Client: My target is the fructose PTS transporter subunit IIB, with this sequence: MKIAAVSACTIGIAHTYLAQQKLEDAAKASGDSIKVETQGTIGIENALTQHDIEDADVVLLAVDIKIANESRFAGKKVVKVSTDTAIKSPRKLLSKLHEIVNK

The starting design is a 94-residue minibinder: GLANDPNAFALIHRHPRSGLSAFVMVKRLPDGTFFVIVLILDESDPGWATLDEEVRRLRSARRVKRLIRRVYRRYRFSRADLREAFEKLRLLNQ

The two are predicted to dock like this:
């Protein structure tokens, strides 16, 4: 499964990047491909390209705030969760994405 | 991701007895400085309380090493965990 993801949290700056790491570790463990764009203190990094979004089986928004350019996901399967969910339950979250993609 | 970025690393260490977790991220920026995060979470707390959060831009790997050592000692993370972080920093700084 190919996942295009965004992580964004303004209250706990570190939580943006912890969510990214947790998601990447979980994807590696499940054999999934993931690209995580972060919108944090040093700006937007690992920005999702149009190709990344079109190629993705699912879009995951691990976000606590409104993010930039959300319209780019129009027409995609989009799952939106808090950064807390991505940090605490990343493998369960990916299992849910598999269910959504495979149905 | 962070694992495949030659200019960054991230580590998660779990304290064997306290329920604490440490998250360390270091990114070497284009100007040669380091964006550094050291986060200590108490996972035994249902809310995963933040006990310490250091978000810094530091000029040298030596300053990064000093920050990581200080926080890891404060929360009693192992010498092996600290050594792993220092090795990652050494590889990043090559």
């Amino acid at each position: 499964m190919k996942i295009a993801a965004v992580s964004a949290c303004t209250i706990g700056i570190a939580h943006t990047y912890l969510a990214q790491q947790k998601l990447e570790d979980a994807a590696k463990a499940s054999g999934d491909s993931i690209k995580v764009e972060t919108q944090g203190t040093i700006g937007i990094e690992n920005a999702l390209t149009q190709h990344d979004i079109e190629d993705a089986d699912v879009v995951l928004l691990a976000v606590d705030i409104k993010i930039a350019n959300e319209s780019r996901f129009a027409g995609k399967k989009v799952v939106k969760v808090s950064t807390d969910t991505a940090i605490k339950s990343p493998r369960k979250l990916l299992s849910k994405l598999h269910e959504i993609v495979n149905k | 991701g962070l694992a495949n970025d030659p200019n960054a690393f991230a580590l998660i260490h779990r304290h064997p007895r306290s329920g604490l977790s440490a998250f360390v991220m270091v990114k070497r920026l284009p100007d040669g400085t380091f964006f550094v995060i050291v986060l200590i979470l108490d996972e035994s707390d249902p809310g995963w309380a933040t006990l310490d959060e250091e978000v810094r831009r530091l000029r040298s790997a030596r300053r990064v090493k000093r920050l990581i050592r200080r926080v890891y000692r404060r929360y009693r993370f192992s010498r092996a965990d600290l050594r792993e972080a220092f090795e990652k920093l050494r590889l990043l700084n090559q």

How does it sit?

Consultant: Every structure here is predicted, and every change in binding is a computational estimate, not a measurement. The binder lays four strands against a target helix. Its A10, I12, F23, M25, F35, I37, L39 and V55 cover the stretch from target I13 to K22, with several gathered around Y17. Binder E53 hydrogen-bonds to the backbone of target I13 and A14, and binder K27 forms a salt bridge with target E45. From the binder's loops, L2 meets target Q20, Q21 and E24, while W48 rests on target I87 and K88.

Client: What happens with K27R, L41I and G47A together?

Consultant: This candidate underperforms the starting design in silico. On strand 2, arginine keeps the salt bridge to target E45 but loses lysine's packing there. On strand 3, I41 grazes only target L18, where leucine also brushed H15. Loop residue A47 gains a backbone hydrogen bond to target K88. No single substitution can be blamed.

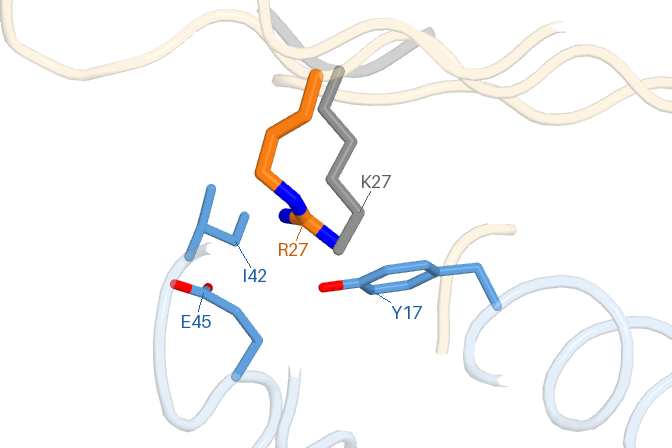
K27R near target Y17, I42 and E45, with the old side chain gray, the new one orange and target residues blue. Each close-up shows one of several predicted models, with close polar atoms joined by dashes; only those that persist from model to model count as bonds in the text.

Client: And F35Y, L39N and L41I, all on strand 3?

Consultant: They are expected to reduce affinity. Tyrosine keeps target I42 and hydrogen-bonds to T41, but gives up Y17. N39 holds target A14 while losing H15, and I41 again only skims L18. Trading nonpolar packing for polar groups may be the cost, though the effects are entangled.

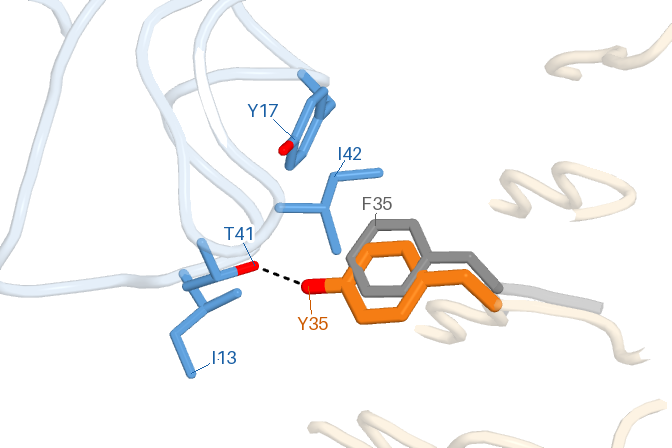
F35Y among target I13, Y17, T41 and I42.

Client: What about L11Q, on strand 1?

Consultant: It outperforms the starting design in silico and becomes the running best. Neither leucine nor glutamine keeps up a contact with the target, so the contacts don't explain the gain. Q11 is carried forward.

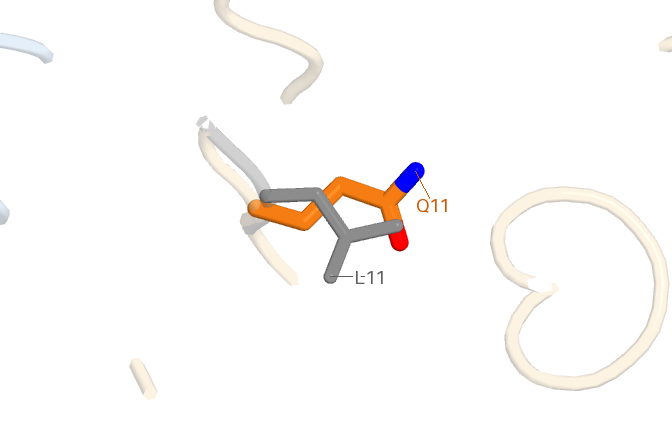
L11Q, with no target residue close enough to draw.

Client: How does M25E, on strand 2, fare?

Consultant: It is expected to reduce affinity sharply. Methionine lies against target Y17, whereas the glutamate candidate cannot be reliably placed on the target. A plausible reason is the cost of stripping water from a charged group beside that aromatic ring.

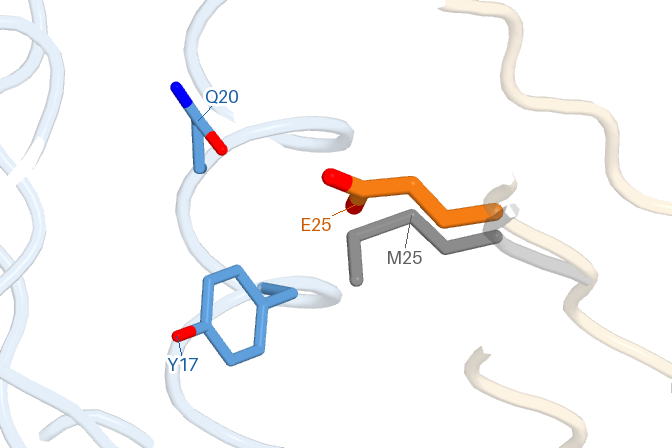
M25E beside target Y17 and Q20.

Client: Suppose F23M, L39I and E53S are combined?

Consultant: That candidate underperforms the running best by a wide margin in silico. Beforehand, F23 on strand 2 spans target Y17, L18 and Q21, while binder L39 and E53 both meet A14. Afterwards, no dependable binding arrangement emerges. Losing the broad ring may matter, but its effect is not isolated.

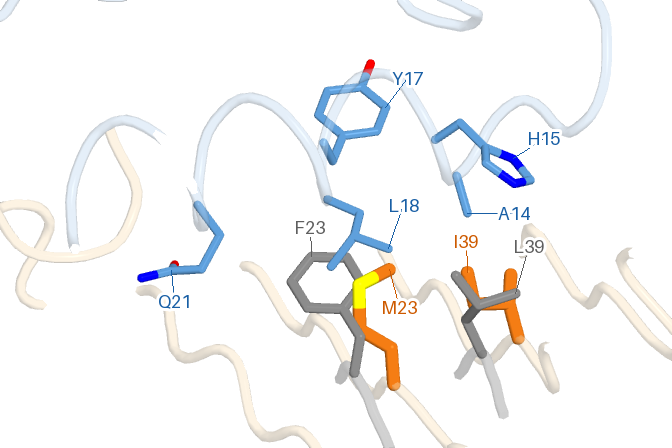
F23M and L39I with target A14, H15, Y17, L18 and Q21.

Client: What does the loop substitution W48D do?

Consultant: Reduced affinity is expected. Tryptophan covers target I87 and K88, but aspartate reaches only K88, and binder K27 also loses its packing against target E45. A negative charge near the lysine apparently cannot replace a large nonpolar surface.

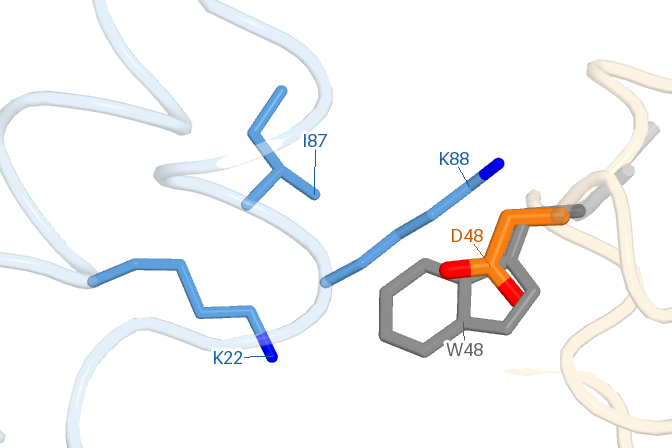
W48D near target K22, I87 and K88.

Client: How about L2S, M25F and L29F?

Consultant: Together they are expected to enhance affinity, and all three join the running best. On strand 2, F25 retains methionine's contact with target Y17, and F29 reaches target I42 where leucine had no lasting partner. In the N-terminal loop, serine gives up leucine's packing on target Q20, while binder G1 gains backbone hydrogen bonds to Q20 and Q21. Added aromatic packing could help, but the credit belongs to the set.

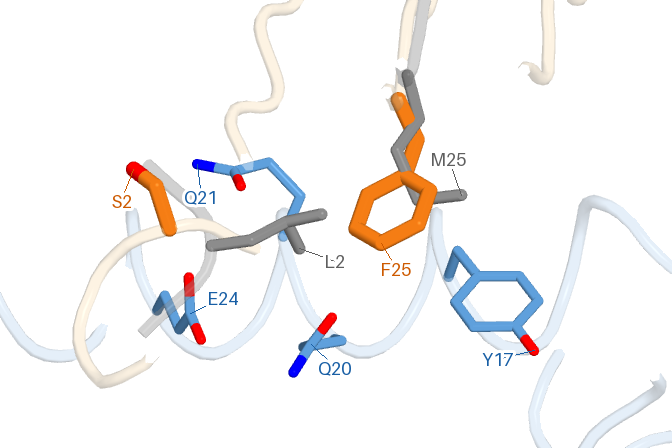
L2S and M25F with target Y17, Q20, Q21 and E24.

Client: And E53L, on strand 4?

Consultant: Predicted affinity is about the same, so the running best stands. Glutamate packs against target A14 and hydrogen-bonds to its backbone, while leucine merely brushes it. That bond seems to add little, perhaps because water is a comparable partner.

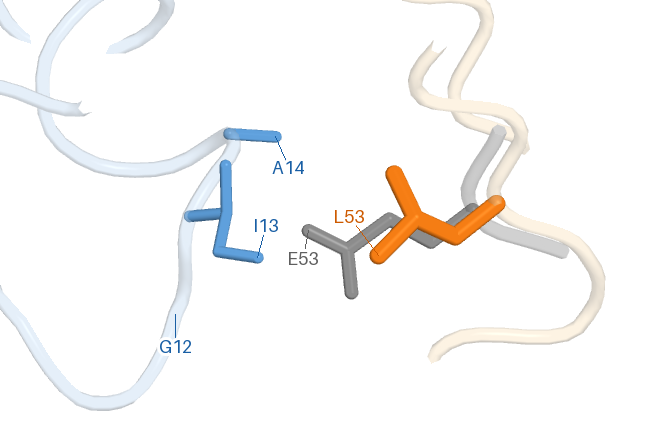
E53L beside target G12, I13 and A14.

Client: What comes of F35H?

Consultant: It underperforms heavily in silico. Like tyrosine, histidine keeps target I42 and hydrogen-bonds to T41 but loses Y17. Binder I12 also comes away from target L18. This suggests that a nonpolar ring bridging Y17 and I42 is worth more than the added hydrogen bond.

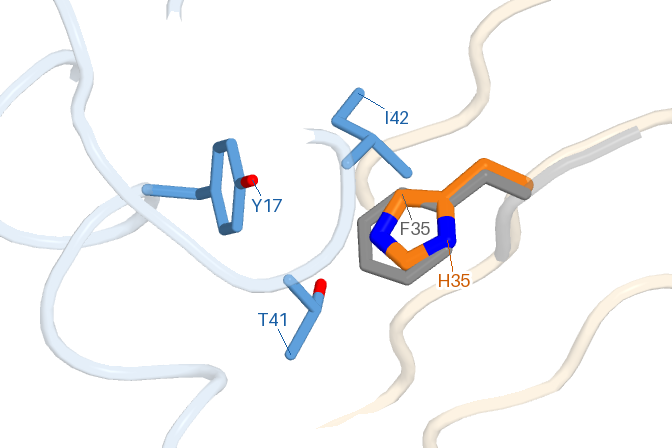
F35H among target Y17, T41 and I42.

Client: What about E53D?

Consultant: It performs on a par with the running best in silico and is not kept. Aspartate preserves the charge but is shorter, losing the backbone hydrogen bond and most contact with target A14. As with leucine, those interactions look dispensable.

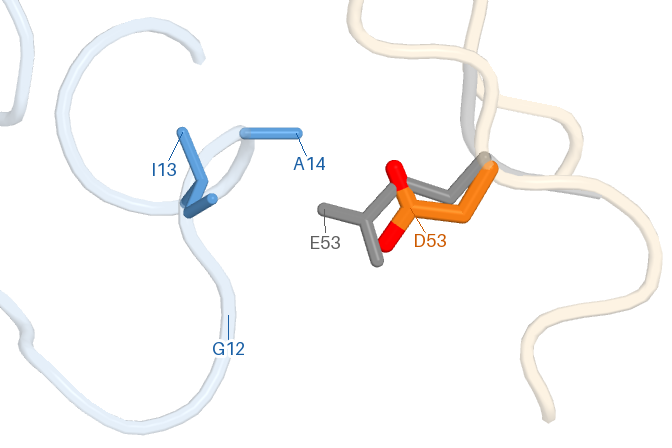
E53D beside target G12, I13 and A14.

Client: And V55I, further along that strand?

Consultant: Little change in affinity is expected, and valine stays. Both branched side chains lean on target I13. Binder F35 picks up target T41, while binder E53 loses A14 and G1 loses its bond to Q21, so gains and losses may offset each other.

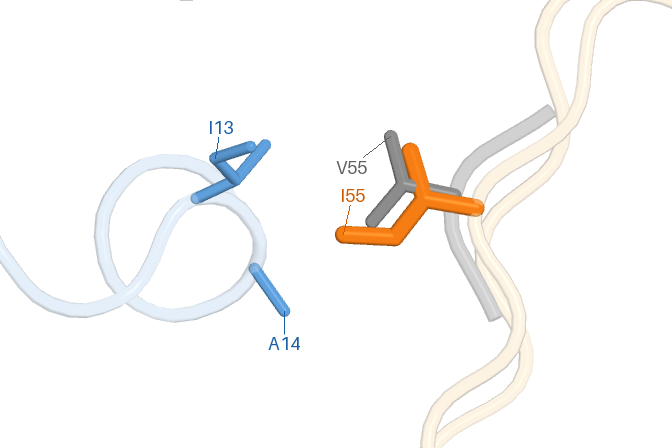
V55I next to target I13 and A14.

Client: How does the loop substitution E43Q do?

Consultant: It is expected to reduce affinity greatly. Glutamate only grazes target K22, glutamine has no persistent contact, and binder G1 loses its bond to target Q21. Those small changes hardly explain the drop. Attraction to the positive K22, which needs no tight packing, may be what is lost.

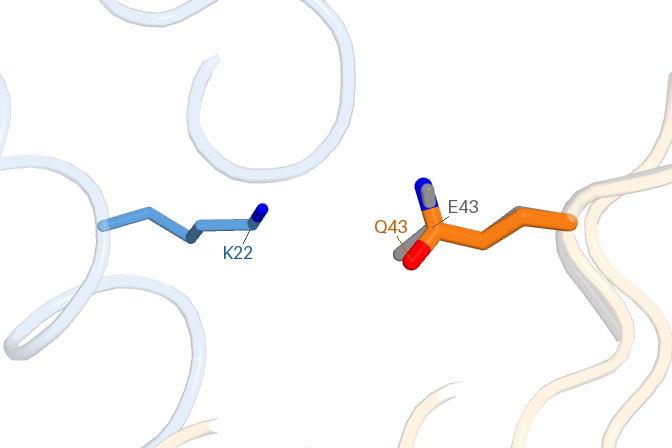
E43Q near target K22.

Client: What happens with A10G, on strand 1?

Consultant: This candidate outperforms the running best in silico and takes its place. Without the methyl group, packing against target Q21 fades to a light touch, and binder G1 loses its bond there, but binder N4 now lies against target K35. The extra room or flexibility may let the N-terminal loop settle differently.

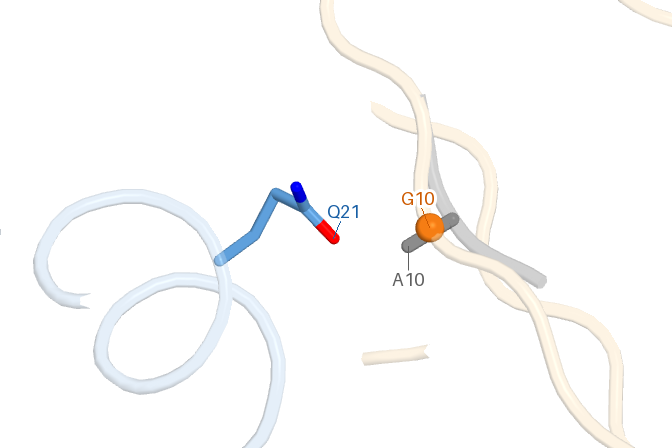
A10G beside target Q21.

Client: And F35D?

Consultant: A large reduction in affinity is expected. Phenylalanine bridges target Y17 and I42, and with aspartate the model finds no trustworthy placement for the binder. A short, charged group probably suits this nonpolar site poorly, in keeping with the other polar replacements.

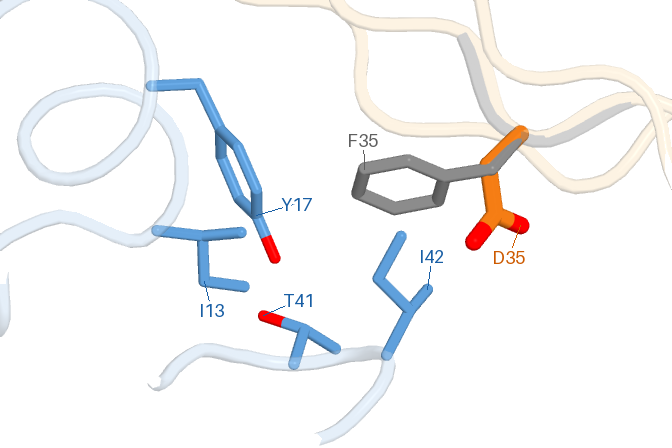
F35D laid onto the earlier design's pose, with target I13, Y17, T41 and I42.

Client: What does E54R, on strand 4, do?

Consultant: It comes out roughly level in silico and is not adopted. Neither side chain engages the target consistently, which may be why reversing the charge is tolerated. Binder N4 gains a hydrogen bond to the backbone of target I34, without evident benefit.

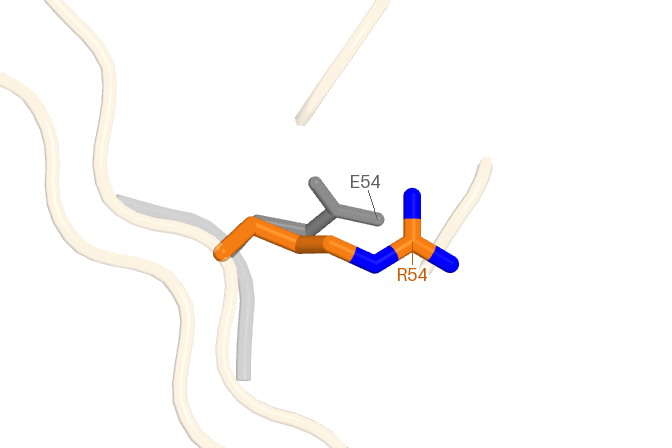
E54R, with no target residue near enough to draw.

Client: How about A3L, in the N-terminal loop?

Consultant: Expected affinity is essentially unchanged, so alanine remains. It just brushes target E24, whereas leucine sits against both E24 and I34. Extra contact from a possibly mobile loop need not pay off.

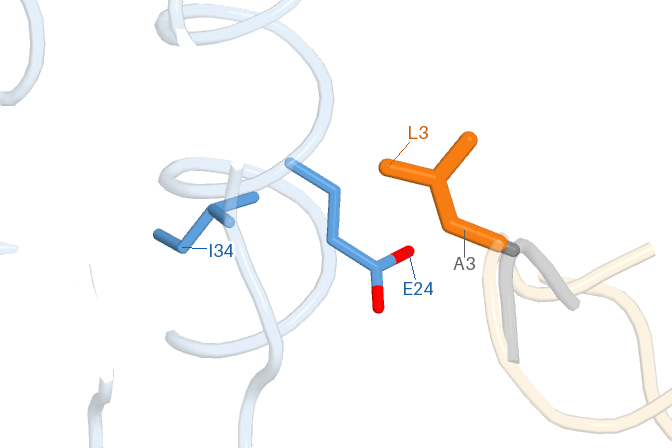
A3L with target E24 and I34.

Client: Which design is best overall?

Consultant: The one carrying L2S, A10G, L11Q, M25F and L29F, which far outperforms the start in silico and has a confidently predicted interface. Its sequence is: GSANDPNAFGQIHRHPRSGLSAFVFVKRFPDGTFFVIVLILDESDPGWATLDEEVRRLRSARRVKRLIRRVYRRYRFSRADLREAFEKLRLLNQ

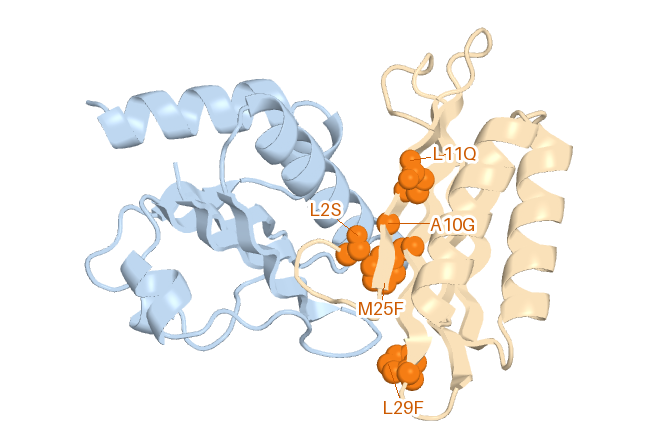
The final complex, with the target pale blue, the binder pale orange and side chains that differ from the start as orange spheres.

Client: So what does this target want from a binder?

Consultant: The predictions favor a nonpolar sheet face over target A14, Y17, L18 and I42. Single substitutions make the clearest case for phenylalanine at binder position 35, an uncharged, hydrophobic side chain at 25, and the bulk of W48 against target I87 and K88. They also favor a negative charge at 43, which forms a salt bridge with target K22 in the final design. Binder I12, F23, F29, I37 and L39 complete the face and K27 pairs with target E45, though none is tested alone.

Glycine at binder position 10 and glutamine at 11 are favored for less certain reasons, while positions 3, 53, 54 and 55 tolerate the single substitutions tried. The predictions argue against putting polar or charged side chains against target Y17, swapping binder W48 for a small acid, or neutralizing binder E43.